# Substitutions at the interface of a nanobody with TsaE

The target was the tRNA threonylcarbamoyladenosine biosynthesis protein TsaE from Chloroflexota.

Target sequence: MSDLLDIRQQYVFLSGSPTSTFHFGRRLGERLKGGSIIALIGELGCGKTLFTRGICVGLGIPERQVSSPTFAFVNEYQGRLSVFHIDLYRIGDIAEGFDIGILDYLARAASGVIVLEWAEKVLSLLPNDYLQVHFEVLSARRRQLALIGFGGKFGGLLRELGDQ

Starting nanobody (VHH), numbered sequentially: QVQLQESGGGLVQAGGSLRLSCTTSGFTLYRAINSWFRQAPGEEREFVGAIIGALGYTDYADSVKGRFTISRDNAKNTFYLQMNSLKTEDTAVYYCARITGTIDVGQETVWGQGTQVTVSS

Predicted complex (target, then binder):
């Protein structure tokens, strides 16, 4: 009816272990469609790369191929969809995001998947449809993943995850 | 039984301020997404803002950024919506919601009953 509504789809996953974090990432990856932007936000060591590894396995990418792209900024993987795995840890601000060509990667991900670690540094550059994932360390093994789907694209996916 | 109760609604002049409260029972606030939504007559319910997790990360709809602020008081199991510089288009029933997870299984969403905010010109 109205395309002007500001829609936020919300989901919370309470992970009991690193294995559960990985498995949740895999369930998400199995369900991703082209044009997916996954923005990961959380402190160092909270499980962002582990979750990304799960996503990639869910897309059919061997786990051993997935590594942290901190020094290269970007790793590219090919599974059921192309994946651009980007780590923004080392950039200081949004201007540096432009310098590494983040907008070019966002455009190239229109038919694939982009996973952004430390995405809070470039949130204002993201298009209307993306999935935001907030990691919080609860204990040595437990994590909270709070998911917010911006736009309308992720509502169906988040409901499917809740049904599992 | 878990319940959310909104309070603080009412009539206010454009340019004015109100603070809404959402009091929860039987659970803590910091292991959740705690959100405000609103619904004007004849419209779909729309997102207003949220406060997320123990670190209290906040997110707001573009239409309210800079005017609305969410905060919480974990000791009182209450979170708040401070609404400043109110406009007539902010007139709506305001609902609070709490989204929580169960370890490795699923989630639960709880809604309040709503509180009316009317902004007069």
């Amino acid at each position: 009816m109205s395309d002007l509504l500001d829609i936020r789809q919300q989901y919370v996953f309470l992970s009991g272990s690193p294995t559960s974090t990985f498995h949740f990432g895999r369930r998400l990856g199995e369900r991703l469609k082209g044009g997916s932007i996954i923005a990961l936000i959380g402190e160092l060591g909270c499980g962002k790369t582990l979750f990304t590894r799960g996503i990639c396995v869910g897309l059919g990418i061997p786990e051993r191929q997935v590594s942290s792209p901190t020094f290269a900024f970007v790793n590219e993987y090919q599974g059921r969809l192309s994946v651009f795995h980007i780590d923004l840890y080392r950039i200081g601000d949004i201007a540096e995001g432009f310098d590494i060509g983040i907008l070019d990667y966002l455009a190239r991900a229109a038919s694939g998947v982009i996973v952004l670690e430390w995405a809070e540094k470039v949130l204002s550059l993201l298009p209307n449809d993306y999935l935001q994932v907030h990691f919080e360390v609860l204990s040595a093994r437990r994590r909270q993943l709070a998911l917010i789907g911006f736009g309308g694209k992720f509502g169906g996916l988040l409901r499917e995850l809740g049904d599992q | 039984q878990v319940q959310l109760q909104e309070s603080g609604g009412g009539l206010v002049q454009a340019g004015g301020s109100l603070r809404l409260s959402c009091t929860t029972s039987g659970f803590t606030l910091y292991r959740a997404i705690n959100s405000w939504f609103r619904q004007a007559p004849g419209e779909e319910r729309e997102f207003v803002g949220a406060i997320i997790g123990a670190l209290g990360y906040t997110d707001y709809a573009d239409s309210v950024k800079g005017r609305f602020t969410i905060s919480r008081d974990n000791a009182k199991n209450t979170f708040y919506l401070q609404m400043n510089s109110l406009k007539t288009e902010d007139t709506a029933v305001y609902y609070c919601a709490r989204i929580t997870g169960t370890i490795d299984v699923g989630q639960e969403t709880v809604w309040g009953q709503g509180t009316q905010v009317t902004v007069s010109s």

All structures and effects on binding were computed, and none was tested experimentally.

## Contacts made by CDR3 and CDR1

The first design changed binder Gln107 to Ser in CDR3. The glutamine lay against target Tyr11 and hydrogen-bonded to the backbone of target Val12. The predicted change in binding was a large increase, and this design became the template, the best sequence so far and the basis for subsequent substitutions and comparisons. Serine preserved both interactions and also packed against Val12. A small polar side chain probably let the loop settle closer to this target strand.

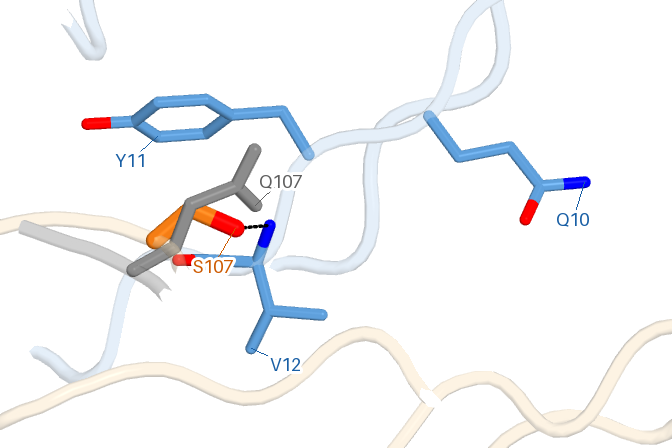
Gln107 to Ser, with the old side chain in gray, the new one in orange, and target Gln10, Tyr11 and Val12 in blue. The close-ups each come from a single predicted structure, whose polar contacts are dashed; the discussion ignores those that don't recur across predictions.

Binder Arg31, a CDR1 residue in contact with target Leu138, was changed to Met. This amounted to a major downgrade in predicted binding, and arginine was retained. The variant could not be placed reliably on the target. Methionine is long and flexible but lacks the guanidinium group, whose shape or hydrogen-bonding capacity may have mattered here.

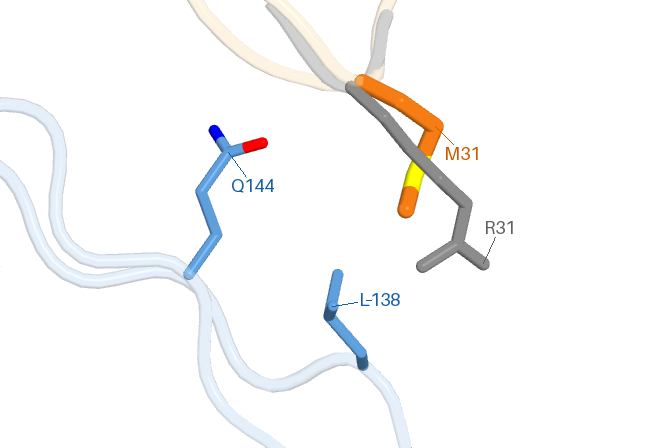
Arg31 to Met, overlaid on the template's pose beside target Leu138 and Gln144.

Ile33 to Gln, also in CDR1, replaced a side chain that rested on target Gln10, Val12 and Ala146. The substitution was expected to lower affinity greatly and was discarded. No dependable binding geometry emerged. The likely cause was the placement of a polar amide on a mostly nonpolar patch, where it would shed water with little compensation.

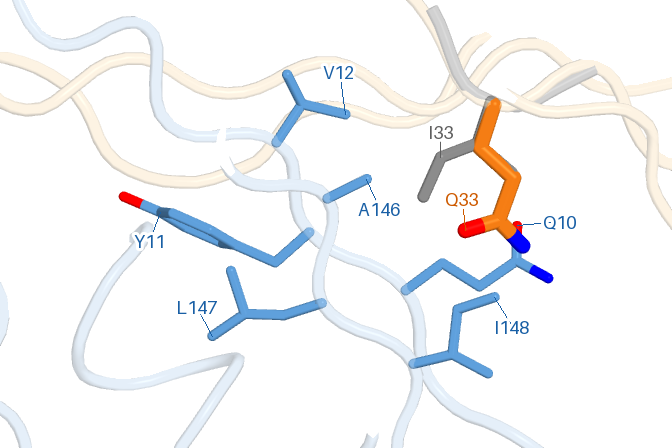
Ile33 to Gln, superimposed on the template's pose near target Gln10, Val12, Ala146 and Ile148.

In CDR3, Asp104 was changed to Gln. The aspartate had formed a main-chain hydrogen bond with the backbone of target Leu14, and also bonded to target Ser20 and the backbone of target Gly16. The predicted effect was strongly unfavorable, so Asp104 stayed. Glutamine made no persistent contact with the target, and binder Ile103 lost its packing against target Arg142. A short carboxylate, well suited to accepting bonds from backbone amides and hydroxyls, probably anchored this part of the loop.

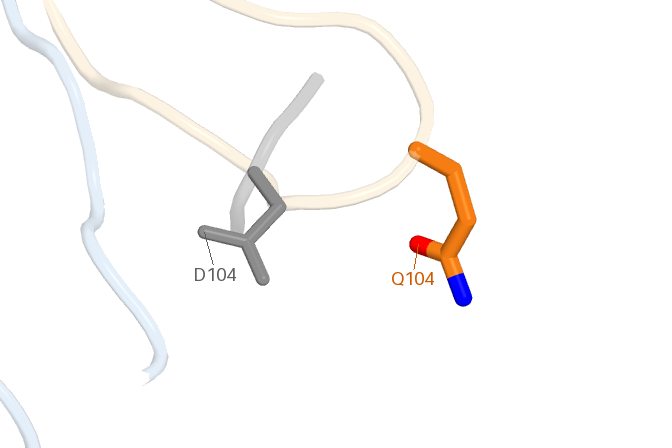
Asp104 to Gln, with the template overlaid on the variant's pose and no target residue near enough to draw.

## CDR2 and CDR1 near target Gln144

Gly53 to Arg introduced a side chain at a CDR2 position that had only grazed target Glu136 and Gln144. For this variant, the computed affinity declined steeply, and the template was unchanged. The complex was too uncertain to show whether arginine could pair with Glu136. The position may have lacked room, or the loop may have needed backbone angles that glycine adopts most easily.

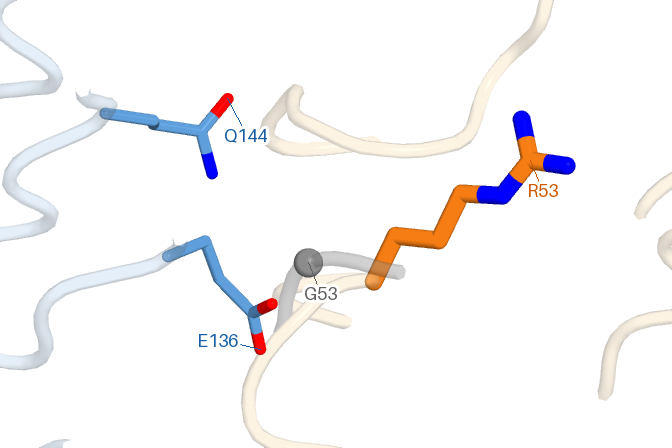
Gly53 to Arg beside target Glu136 and Gln144.

Binder Ala32, in marginal contact with target Gln144, was changed to Tyr. Modeling suggested that this CDR1 substitution loosened binding greatly relative to the template, and it was not kept. The variant had no well-defined position on the target. An aromatic ring was plausibly too large for a space that had held a methyl group.

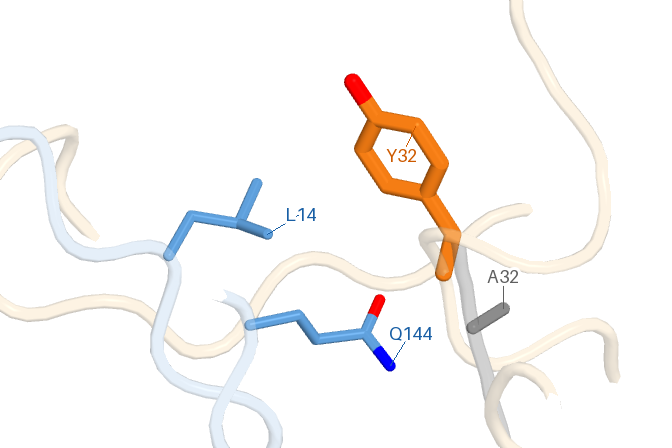
Ala32 to Tyr near target Leu14 and Gln144.

## CDR3 along target Tyr11 to Gly16

Ser107 to Val altered the binder residue that packed against target Tyr11 and Val12 and hydrogen-bonded to the Val12 backbone. The predicted change was a large decrease in binding, and serine remained. No trustworthy arrangement of the complex was obtained. Valine has no hydroxyl and branches next to the main chain, so it may have both removed a polar interaction and crowded the target strand.

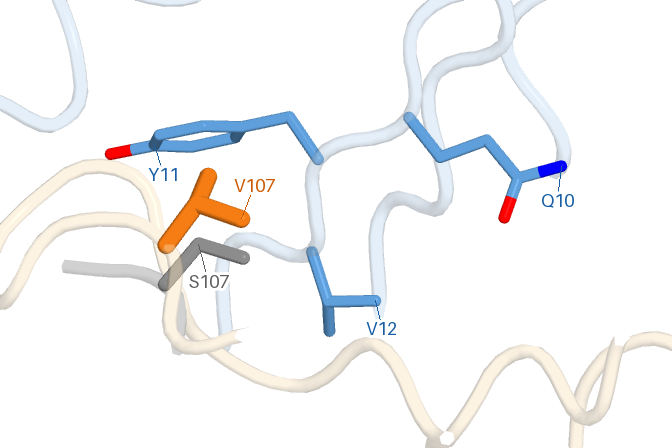
Ser107 to Val, overlaid on the template's pose with target Gln10, Tyr11 and Val12.

Ile103 to Trp enlarged a CDR3 side chain that lay against target Leu14, Gly16 and Arg142. This represented an upgrade in predicted binding, and the design, carrying both Trp103 and Ser107, became the template. Tryptophan kept those contacts and extended to target Ser15 and Leu138. The broad indole ring suits the surfaces of leucine and arginine side chains, and its fuller coverage of this patch probably accounted for the gain.

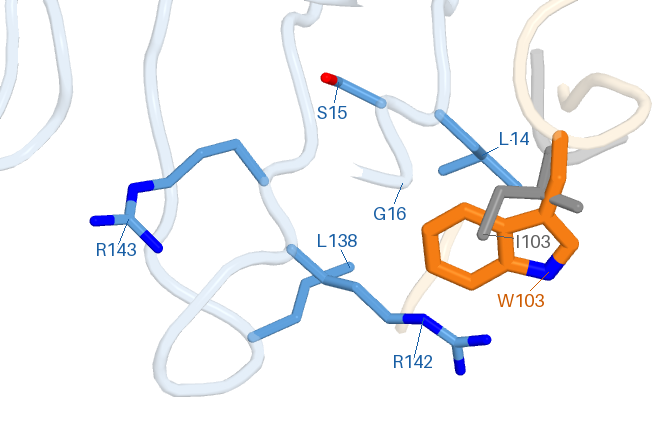
Ile103 to Trp among target Leu14, Ser15, Gly16, Leu138 and Arg142.

## CDR2 at target Glu136

Binder Leu55 was changed to Ser. The leucine packed against target Glu136 and hydrogen-bonded to it through its own backbone. The substitution was expected to lower affinity and was not carried forward. Serine retained the backbone bond and added a side-chain bond to Glu136, but the packing disappeared, as did a contact between binder framework Glu44 and target Leu5. The new hydrogen bond, which would compete with water, apparently did not repay these losses.

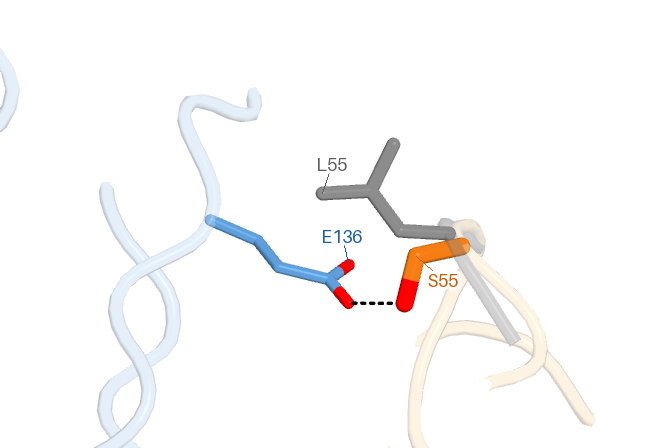
Leu55 to Ser next to target Glu136.

## CDR3 and CDR1 around target Val12

Thr100 to Ser removed a methyl group from a CDR3 residue that only brushed target Val12 and Leu14. The computed effect on binding was highly unfavorable, and threonine was kept. The variant's binding mode was unresolved. The sparse contacts did not explain so large a loss, although threonine's branching may have helped to shape the loop.

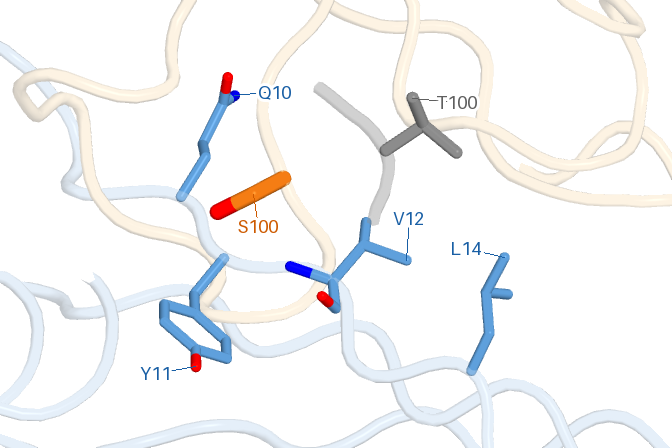
Thr100 to Ser, superimposed on the template's pose near target Gln10, Tyr11, Val12 and Leu14.

The adjacent binder residue, Ile99, lay across target Gln10, Tyr11 and Val12 and was changed to Val. The predicted affinity of this variant fell sharply, leaving the template in place. Modeling gave no reliable complex. Since valine is only a methylene group smaller, the fit against this strand may have depended on isoleucine's exact shape.

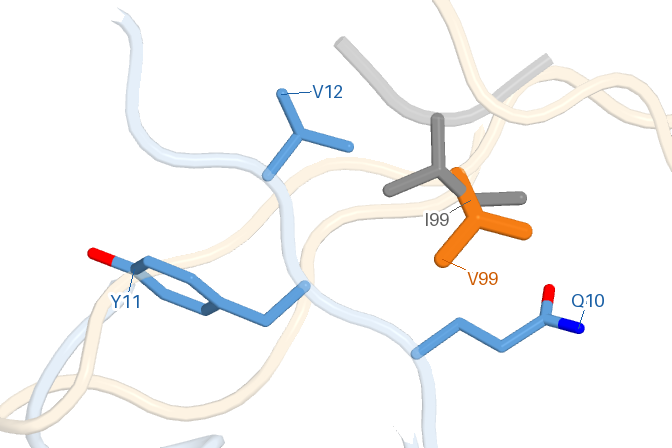
Ile99 to Val, overlaid on the template's pose with target Gln10, Tyr11 and Val12.

Binder Arg31 was next changed to Leu. In the current template, the arginine made only glancing contact with target Val12, Leu14, Leu138 and Gln144. The calculations suggested much looser binding, and the substitution was dropped. The nanobody could not be positioned with confidence. As with methionine, a hydrophobic side chain seemed unable to take over arginine's role, despite the nonpolar target residues nearby.

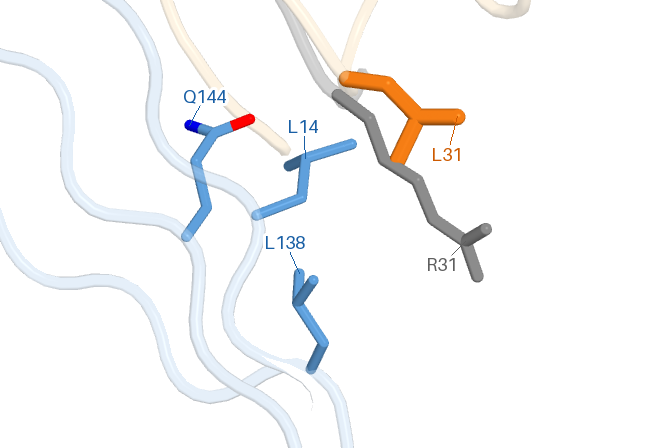
Arg31 to Leu, superimposed on the template's pose beside target Leu14, Leu138 and Gln144.

Arg31 to Lys placed a different cation at the same binder position, on the fringe of target Val12, Leu14, Leu138 and Gln144. A large decrease in binding was predicted, and arginine again stayed. Lysine skimmed only Val12 and Gln144. In the binder framework, Glu44 lost contact with target Leu5, while Phe47 lost its main-chain bond with target Asp6 and its packing against target Arg8. Charge alone thus appeared insufficient. The guanidinium group may have supported the binder's overall orientation, though its direct contacts did not show how.

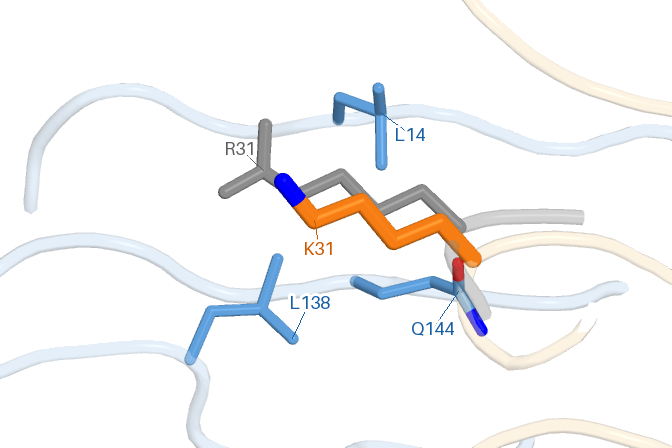
Arg31 to Lys near target Leu14, Leu138 and Gln144.

Ile99 to Thr introduced a hydroxyl where the binder's isoleucine met target Gln10, Tyr11 and Val12. This was a downgrade in predicted binding and was not adopted. Threonine packed against the same residues, presumably less effectively because it is smaller and more polar. The contacts did not explain why it cost less than the similarly shaped valine.

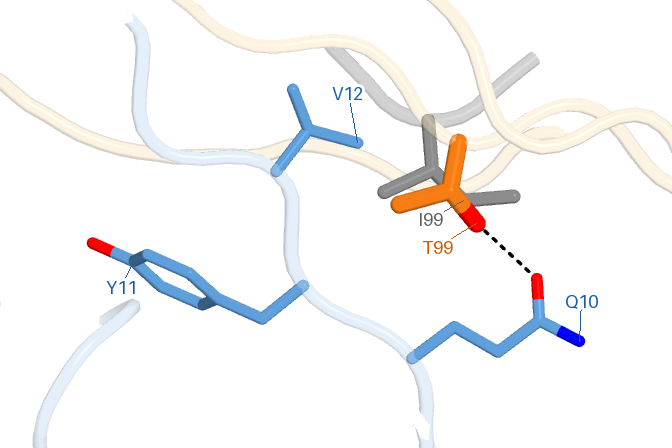
Ile99 to Thr against target Gln10, Tyr11 and Val12.

Ile99 to Leu moved the branch point of the same binder side chain, which covered target Gln10 through Val12. Affinity was expected to drop substantially, and isoleucine was retained. No credible placement was found for the variant. Because leucine matches isoleucine in size and is similarly hydrophobic, the result pointed to a requirement for shape.

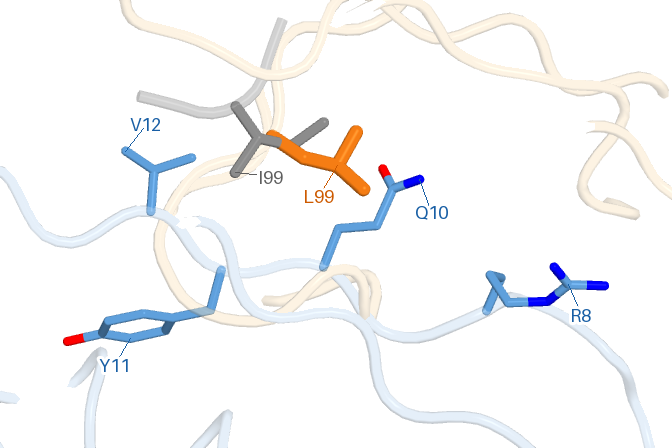
Ile99 to Leu, overlaid on the template's pose with target Arg8, Gln10, Tyr11 and Val12.

## CDR2 and CDR3 against the target strands

Leu55 to Phe put an aromatic ring at the CDR2 position that packed against target Glu136 and bonded to it through the binder backbone. The predicted effect was very unfavorable for binding, and leucine was kept. The nanobody shifted on the target, with Phe55 resting on target His134 in place of Glu136, and binder Ala32 lost its backbone hydrogen bond to target Gln144. The ring probably could not be accommodated in the original orientation.

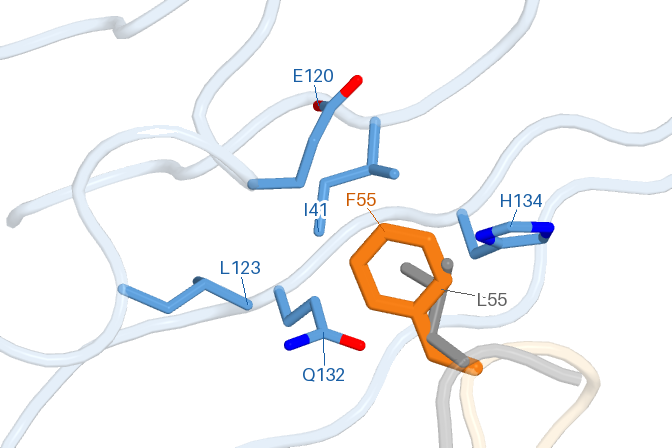
Leu55 to Phe, with the template overlaid on the variant's pose near target Ile41, Glu120, Leu123, Gln132 and His134.

Ser107 to Met lengthened the binder side chain that sat against target Tyr11 and Val12 and bonded to the Val12 backbone. For this variant, the modeled affinity declined severely, and serine was retained. The geometry of the complex remained uncertain. Taken with glutamine and valine, the result suggested that this position favored a side chain both small and able to form hydrogen bonds.

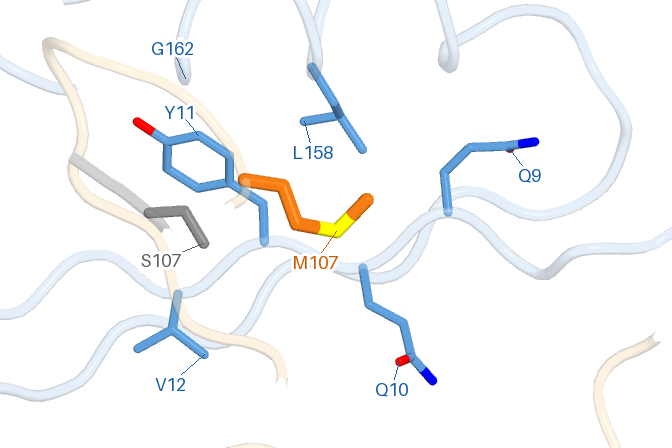
Ser107 to Met, superimposed on the template's pose near target Gln10, Tyr11, Val12, Leu158 and Gly162.

## The complete interface

The best design combined Gln107 to Ser with Ile103 to Trp. It was predicted to bind far better than the starting nanobody, and its interface was modeled with confidence.

Final sequence: QVQLQESGGGLVQAGGSLRLSCTTSGFTLYRAINSWFRQAPGEEREFVGAIIGALGYTDYADSVKGRFTISRDNAKNTFYLQMNSLKTEDTAVYYCARITGTWDVGSETVWGQGTQVTVSS

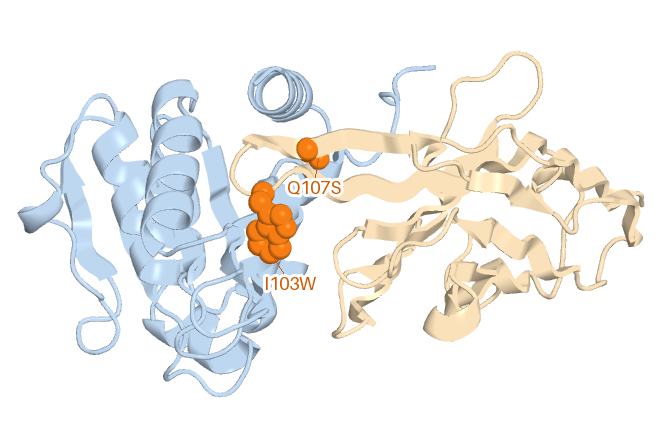
The whole final complex, with the target in pale blue, the binder in pale orange, and the substituted Trp103 and Ser107 side chains as orange spheres.

The predictions favored a binder whose CDR3 closely followed the target from Gln10 to Ser20. The preferred binder residues were isoleucine at 99 for its shape, a broad aromatic ring at 103 reaching target Leu14, Leu138 and Arg142, a short carboxylate at 104 near target Gly16 and Ser20, and a small hydroxyl-bearing side chain at 107 beside the backbone of target Val12. In the other loops, they favored nonpolar Ile33 against target Val12 and Ala146, and medium-sized, aliphatic Leu55 against target Glu136.

Other modeled contacts came from positions that were never varied. These included binder Ser35 with target Gln10, binder Ile52 and Tyr57 with target Ile148 and His134, respectively, the backbone of binder Val105 with target Arg27, and a salt bridge from binder Asp59 to target Arg8. Framework Glu44 and Phe47 engaged the target's N-terminal loop.

The predictions disfavored bulky residues at binder positions 32 and 53, polar replacements for the aliphatic residues at 33, 55 and 99, an aromatic ring at 55, and nonpolar side chains at 107. They also argued against assuming that conservative substitutions were safe, since Arg31 and Thr100 made little direct contact with the target, yet even lysine and serine, respectively, caused large losses in predicted binding.